The target was a DUF1878 domain-containing protein from Bacillaceae.

Target sequence: MDSIEKRLETLEYYQTLFFQMIDKNAGPFFHLVIKNGLTKEEIEGIHAICQELQSQYEDQKAQGLVIYTDLLTQFAGQLHPKLNVDETVQALLKQSLYRELMEEFSKIIHA

Starting nanobody, numbered sequentially along the chain: QVQLQESGGGLVQAGGSLRLSCTASGRTNTILKIGWFRQAPGKDREFVAAIRWSDGTTDNAGSVKGRFTISRDNAKNTVYLQMNSLKPEDTAVYYCAARDISNPRLLKKYTYWGQGTQVTVSS

Co-folded model of the target and the binder:
């Protein structure tokens, strides 16, 4: 029976082969988090941040606000330090995750 | 919050080459762009080139187009300015600078600056 370490090395090697086979344009956010070695818990943390900010965005939009720089500041401050903020916004947007929020963030970044 | 350090300046003969480095430290995941500027004696600081952190898109001033190339090494948090076919008119202090998202009111402004490195091109 192979040791756990040897089995993990084999699976990690298979992961690199699969990563080479996958079109990164099909899942740019997933590609980004895998490339940077984020754990399940760290990825779930990113979704939690985005879900909270999306809820705040919807409330602010319903109140008639049109400027969302404070939400972008919160996103930048809470995002995992391995991930570049602009790169992550573009990856989420291209994968259609949190689309309206990420569109607003992208407008602020690229204005 | 972001600290920038230039290196690689020096004296070079006209027609020669230098490579400048700009290493970023601190909380670097908020960087949007790194740019190079230069200031010759008695002149205003002028834009040279910039690179977007996220996708590597570059922009060069017309005066250096075709001679200078900006690039980055993500693993080292370092941006390079390769300067070829140097002319005496390129003599200046070269600064790297960063546009950063930590203060969204200042996104279009280069808010972090290095101390500068002297480039001297002799004829």
């Amino acid at each position: 029976m192979d040791s756990i370490e040897k089995r993990l090395e084999t699976l990690e090697y298979y992961q690199t082969l699969f990563f080479q086979m996958i079109d990164k344009n099909a899942g740019p956010f997933f590609h980004l988090v895998i490339k940077n070695g984020l754990t399940k818990e760290e990825i779930e943390g990113i979704h939690a941040i985005c879900q909270e900010l999306q809820s705040q965005y919807e409330d602010q939009k319903a109140q008639g606000l049109v400027i969302y720089t404070d939400l972008l500041t919160q996103f930048a401050g809470q995002l995992h330090p391995k991930l570049n903020v602009d790169e992550t916004v573009q990856a989420l947007l291209k994968q259609s995750l949190y689309r309206e929020l990420m569109e607003e963030f992208s407008k602020i970044i690229h204005a | 919050q972001v600290q920038l350090q230039e290196s690689g300046g020096g004296l070079v003969q006209a027609g020669g080459s230098l490579r400048l480095s700009c290493t970023a430290s601190g909380r670097t995941n908020t960087i949007l762009k790194i740019g190079w500027f230069r200031q010759a004696p008695g002149k205003d600081r002028e834009f040279v080139a910039a690179i977007r952190w996220s996708d590597g898109t570059t922009d060069n001033a017309g005066s250096v187009k075709g001679r200078f190339t900006i690039s980055r090494d993500n693993a080292k948090n370092t941006v390079y300015l390769q300067m070829n076919s140097l002319k005496p008119e390129d003599t200046a202090v070269y600064y790297c600078a960063a546009r950063d998202i930590s203060n969204p009111r200042l996104l279009k402004k280069y808010t972090y600056w290095g101390q500068g490195t002297q480039v001297t091109v002799s004829s």

All structures and outcomes here were computed, and none was tested experimentally.

The first mutant combined Leu32Ile in CDR1 with Lys108Arg in CDR3, and its predicted binding was essentially unchanged. Ile32 still rested against the target's Ile109 but no longer reached its Asp86. Arg108 copied the lysine, touching the target's Ala111 and hydrogen bonding to its backbone. The starting design remained the parent.

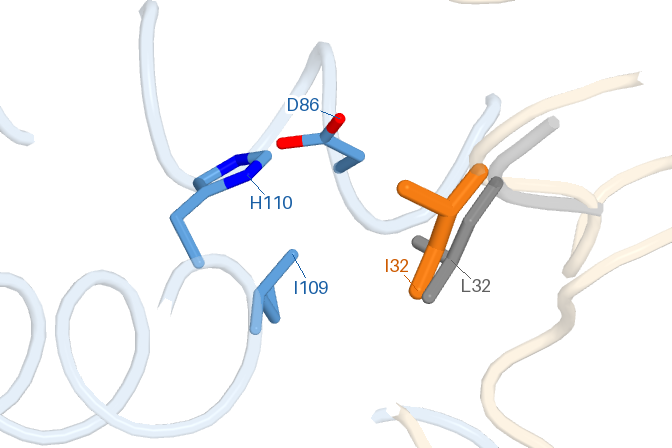
Leu32Ile near the target's Asp86, Ile109 and His110, with the old side chain gray, the new one orange and target residues blue. Dashes in these pictures mark polar contacts in a single prediction; the text follows the consensus of the predictions, so the two can differ.

Pairing Leu32Ile with Ser54Trp in CDR2 gave a better predicted binder. Ser54 had hydrogen bonded to the target's Asp86. The tryptophan gave up that bond, but its broad ring lay across the target's Asp86 and Glu87 and extended to Gln90. The binder's Trp53 left the target's Asn84, while its Arg99 gained a hydrogen bond to the backbone of target Ile109. Since Leu32Ile had been part of a neutral pair, the tryptophan's wider coverage was the likelier cause. Both changes were carried forward.

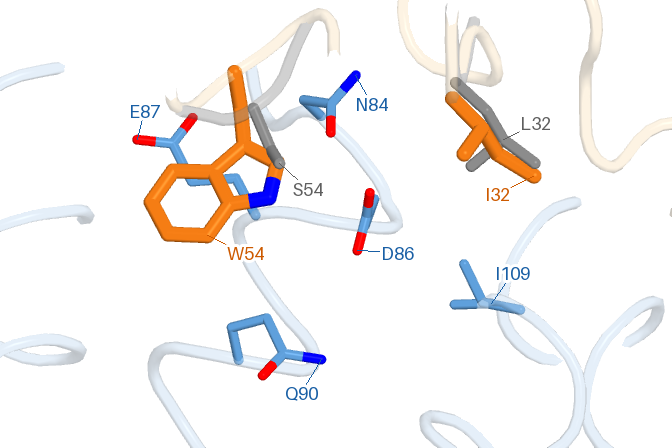
Ser54Trp and Leu32Ile with the target's Asn84, Asp86, Glu87, Gln90 and Ile109.

With Arg27Tyr and Asn29Gln, both in CDR1, the modelled interaction got much weaker. Arg27 had hydrogen bonded to the backbone of the target's Ala76, which the stiffer tyrosine only grazed. Asn29 had fitted against a target loop, touching Pro81, bonding through its side chain to the Leu83 backbone and through its own backbone to Asn84 and Val85. The longer glutamine lost the Leu83 bond, so both changes removed possible anchors. The parent stayed.

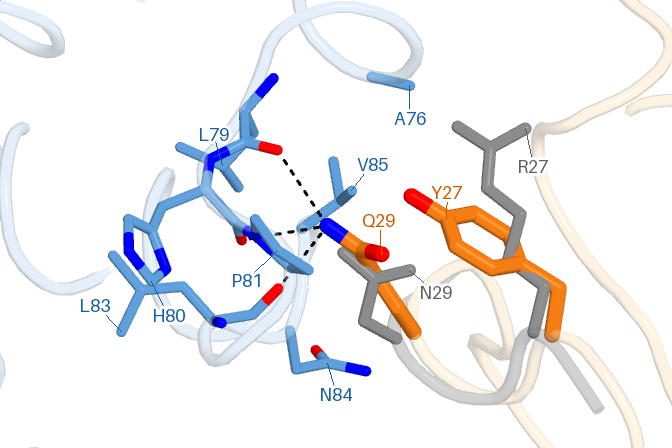
Arg27Tyr and Asn29Gln beside the target's Ala76 and its Leu79 to Val85 stretch.

Asn29Gln returned alongside Leu107Asn in CDR3, making a poorer predicted binder. This time Gln29 kept all the asparagine's contacts and added a bond to the target's His80 backbone. Position 107 traded leucine's contact with the target's Thr69 for a hydrogen bond to its Ile108 backbone. The extra bonds brought no net gain, perhaps because hydrophobic contact mattered more here.

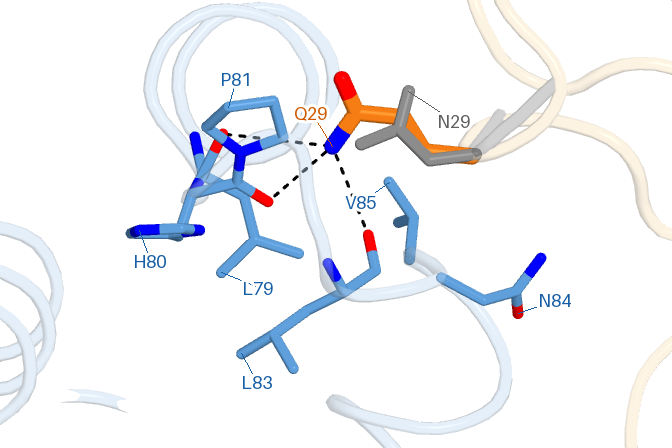
Asn29Gln against the target's Leu79, His80, Pro81, Leu83, Asn84 and Val85.

Asn29Asp with Leu107Val weakened the modelled interaction sharply, and the nanobody could no longer be placed reliably. Aspartate cannot donate a hydrogen bond as asparagine does, and its charge would suit backbone carbonyls poorly. Valine might also have fallen short of the target's Thr69, but neither explanation could be checked without a dependable structure.

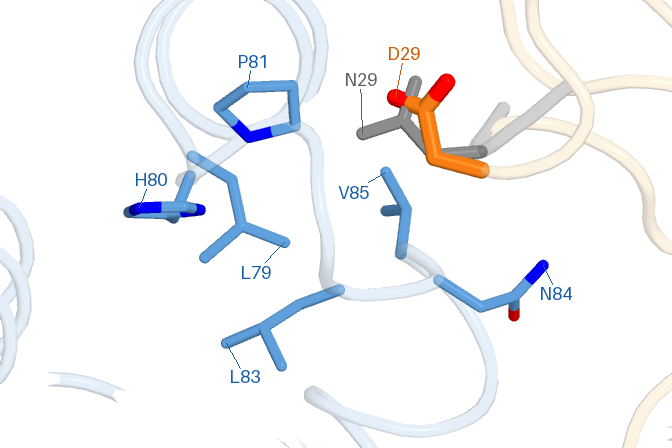
Asn29Asp near the target's Leu79, His80, Pro81, Leu83, Asn84 and Val85.

Arg99Phe and Lys108Tyr, both in CDR3, produced a far poorer predicted binder, also with an uncertain position on the target. In the parent, Arg99 bonded to the target's Ile109 backbone and Lys108 touched its terminal Ala111. A helix's C-terminal end exposes carbonyls that suit positive side chains, so replacing both with aromatics plausibly spoiled that match.

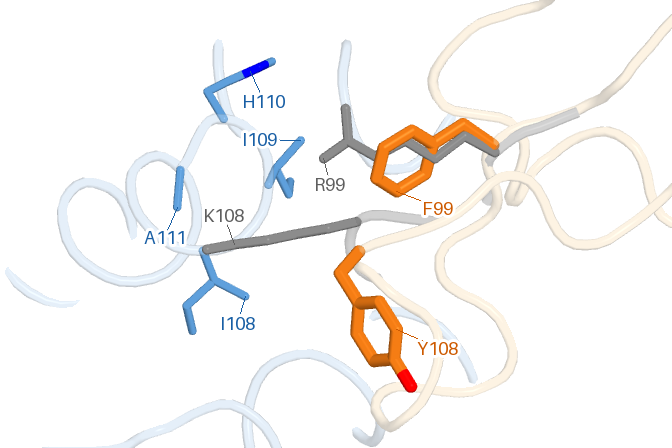
Arg99Phe and Lys108Tyr laid onto the parent's pose, beside the target's Ile108, Ile109, His110 and Ala111.

The modelled interaction got stronger with Asp100Ala and Lys108Arg in CDR3. Neither aspartate nor alanine at position 100 made a lasting contact with the target, and Arg108 touched its Ala111 as lysine had. The neighboring binder residue Arg99, however, gained a bond to the target's Ile108 backbone. Removing the adjacent negative charge may have freed that arginine, though this effect was not isolated. The mutant became the parent.

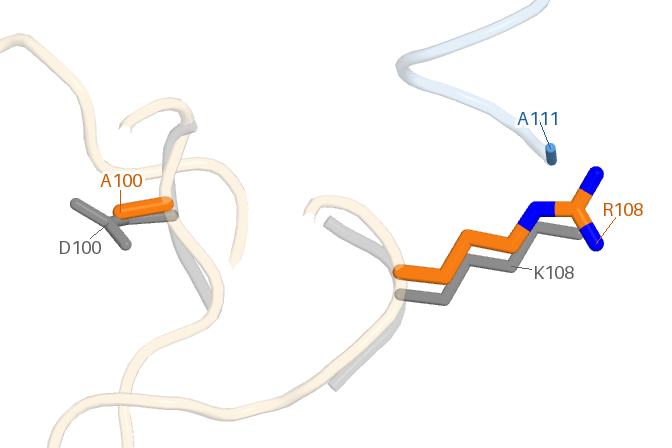
Asp100Ala and Lys108Arg with the target's Ala111.

Ile31Val in CDR1 and Arg52Gln in CDR2 together made a much poorer predicted binder. Val31 preserved the backbone hydrogen bond to the target's Asn84. Arg52 had formed a salt bridge with the target's Asp86 while both lying against and hydrogen bonding to its His110. Neutral glutamine kept only the hydrogen bond, making it the likelier culprit. The binder's Arg99 and Leu107 also lost hold of the target's Ile108.

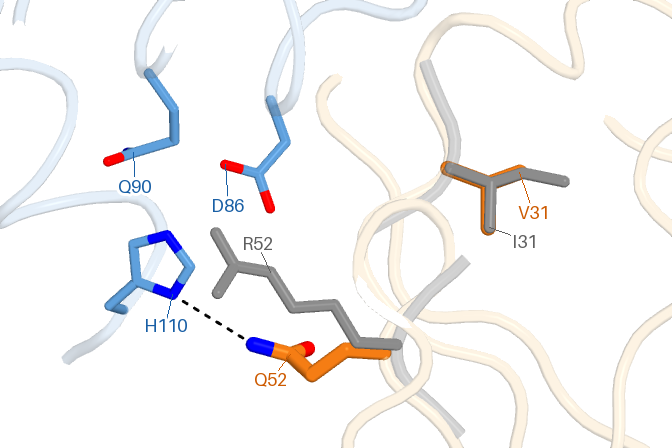
Arg52Gln and Ile31Val with the target's Asp86, Gln90 and His110.

Arg52Lys came with Ile101Tyr in CDR3, and the modelled interaction got far weaker. Despite its charge, lysine made no stable contact, suggesting that arginine's flat guanidinium group mattered too. Ile101 had nestled among the target's Leu72, Thr73, Ala76, Val85 and Ile109. Tyrosine lost Thr73 and added a hydrogen bond to Asp86. The binder's CDR1 contacts also shifted, with gains at positions 27, 29 and 30 and losses at 31 and 32, possibly to accommodate the bulkier ring.

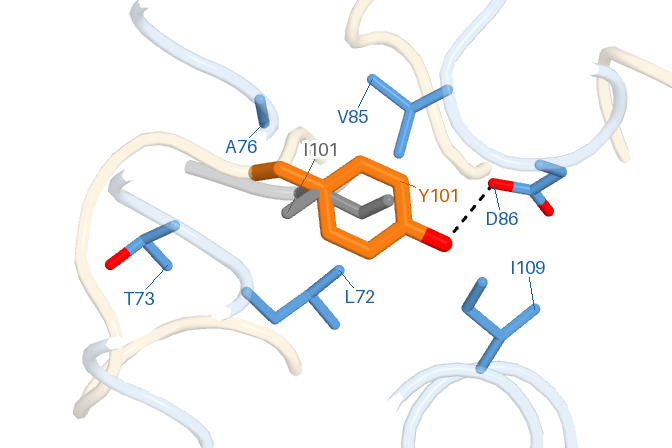
Ile101Tyr among the target's Leu72, Thr73, Ala76, Val85, Asp86 and Ile109.

Thr28Leu and Thr30Ile in CDR1 yielded a better predicted binder. Leu28 only brushed the target's Asn84, as threonine had, while Ile30 kept a faint contact with its Val85 and added one with Ala76. Farther away, the backbone of the binder's Pro104 gained a hydrogen bond to the target's Thr69. These small differences did not clearly explain the gain. Both changes passed into the new parent.

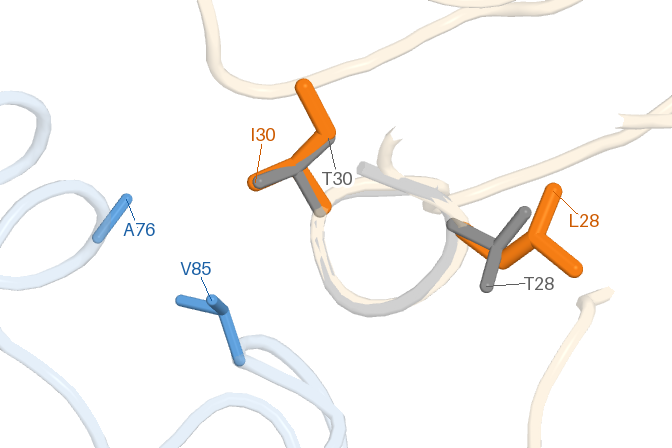
Thr28Leu and Thr30Ile with the target's Ala76 and Val85.

Next came Trp54His and, in CDR3, Pro104Arg, which weakened the modelled interaction. The smaller histidine covered the target's Asp86 and Glu87 but missed Gln90. Pro104 had sat against the target's Thr69, Asp70 and Thr73, whereas arginine found no steady partner, even with that aspartate nearby. The binder's Ile101 and Leu107 also left target Thr73, hinting that the rigid proline had helped shape CDR3.

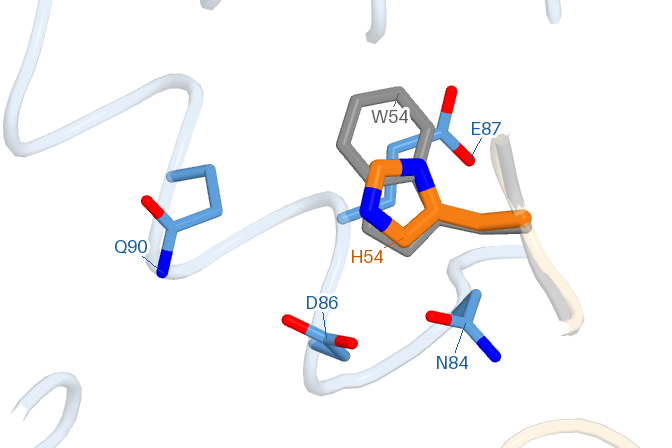
Trp54His beside the target's Asn84, Asp86, Glu87 and Gln90.

The mutant carrying Ile30Pro and Ile31Leu was a far poorer predicted binder. Pro30 lost the light contact with the target's Ala76, and Leu31 lacked the backbone bond to its Asn84. Because that bond did not involve the binder's side chain, its loss suggested a change in CDR1's shape, which proline's restricted backbone could have caused.

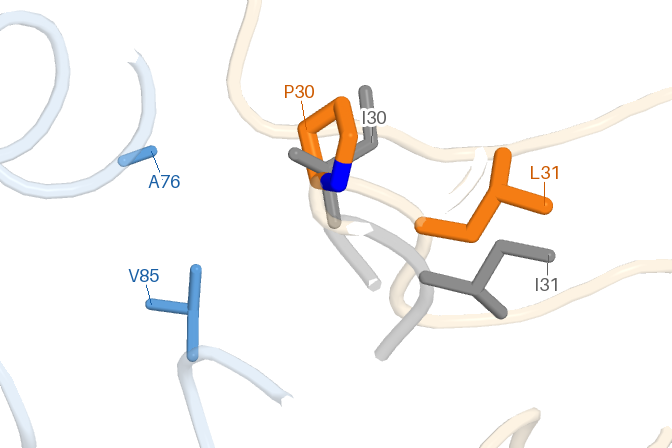
Ile30Pro and Ile31Leu near the target's Ala76 and Val85.

With Ile31Thr and the CDR3 change Asn103Ser, the modelled interaction got weaker. Thr31 retained the backbone bond to the target's Asn84, and Ser103 skimmed its Thr73 as asparagine had. The losses lay elsewhere: the binder's Ile101 and Leu107 left target Thr73, and its Pro104 lost the bond to target Thr69. Either change may have altered loop support indirectly.

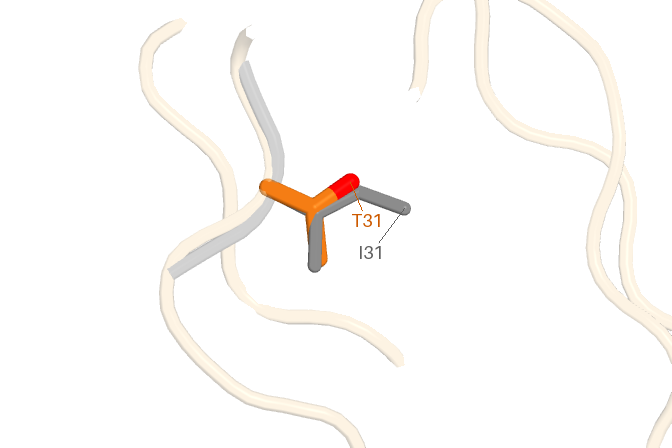
Ile31Thr, with no target residue close enough to be drawn.

Asn29Ile plus Arg99Val gave a much poorer predicted binder with no trustworthy placement. In the parent, both side chains had hydrogen bonded to the target's backbone, Asn29 at Leu83 and Arg99 at Ile108 and Ile109. Hydrocarbon side chains cannot make such bonds, so either change could have been responsible.

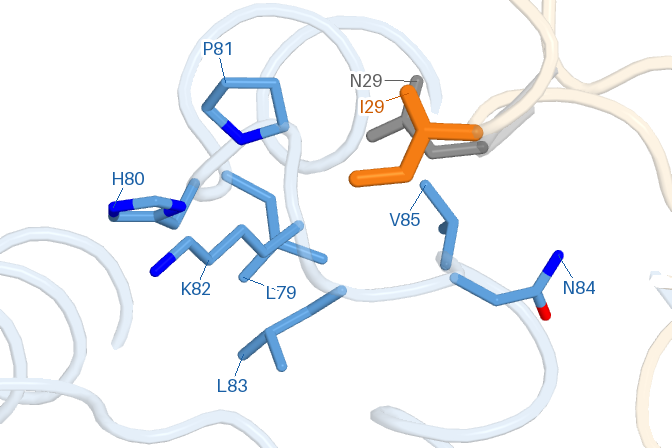
Asn29Ile laid onto the parent's pose, beside target residues Leu79 through Val85.

Combining Asn29Tyr with Trp54Arg weakened the modelled interaction greatly. Tyr29 lost the bond to the target's Leu83, and the binder's Arg27 lost its bond to target Ala76. Arg54 kept tryptophan's contacts and added a salt bridge to the target's Asp86 and a hydrogen bond to its His110. But the binder's Arg52 let go of that histidine, so the arginines may have been competing.

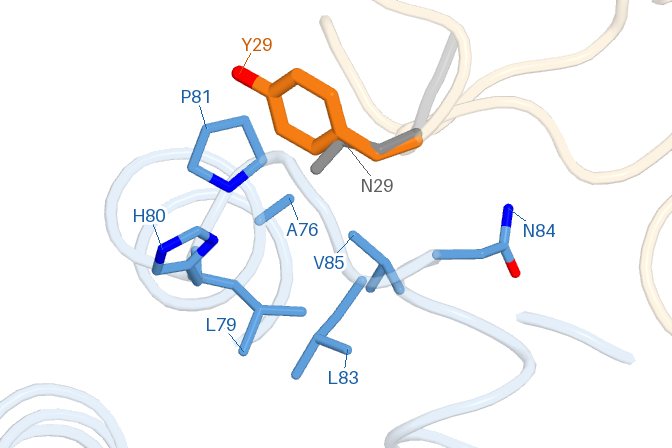
Asn29Tyr beside the target's Ala76, Leu79, His80, Pro81, Leu83, Asn84 and Val85.

Arg52Ser and Leu107Trp made a far poorer predicted binder. Serine, probably too short, lost the target's Asp86 and His110. Trp107 kept leucine's contacts with the target's Thr69 and Ile108 but not Thr73, and the binder's Ile101 and Pro104 lost contacts along the same helix, possibly through crowding. The parent was retained.

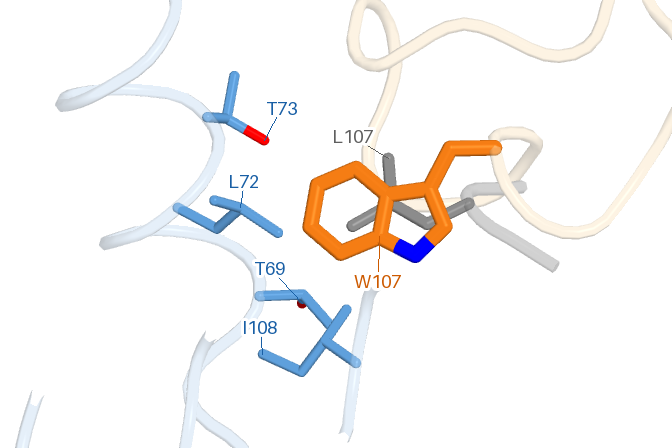
Leu107Trp among the target's Thr69, Leu72, Thr73 and Ile108.

The best design carried Thr28Leu, Thr30Ile, Leu32Ile, Ser54Trp, Asp100Ala and Lys108Arg. It was a far better predicted binder than the start, with a confidently modelled interface.

Its sequence: QVQLQESGGGLVQAGGSLRLSCTASGRLNIIIKIGWFRQAPGKDREFVAAIRWWDGTTDNAGSVKGRFTISRDNAKNTVYLQMNSLKPEDTAVYYCAARAISNPRLLRKYTYWGQGTQVTVSS

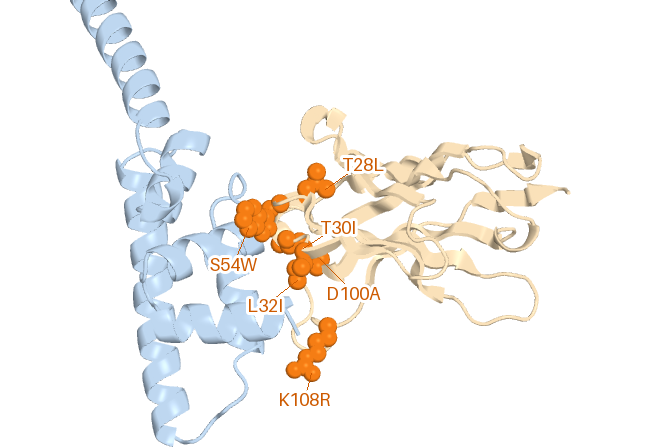
The final complex, with the target pale blue, the binder pale orange and side chains that differ from the start as orange spheres.

Although changes always came in pairs, the predictions favored a consistent pattern. The target's exposed backbone suited hydrogen bond donors: the binder's Arg27 at Ala76, Asn29 at Leu83, and Arg99 at Ile108 and Ile109, with the CDR1 backbone fastened to Asn84 and Val85. The target's Asp86 and His110 suited arginine at binder position 52, with a broad aromatic at 54 reaching target Gln90. The helical surface around target Thr69, Leu72, Thr73 and Ile109 suited moderately sized nonpolar side chains, supplied by the binder's Ile32, Ile101, Pro104 and Leu107.

Around that core, the predictions favored hydrophobic residues at binder positions 28 and 30, alanine at 100 and a positive charge at 108. They disfavored every mutant that replaced Asn29, Ile31, Arg52, Arg99 or Leu107, as well as those with proline at 30, tyrosine at 101 or arginine at 104. New polar contacts did not compensate when established ones or close packing were lost.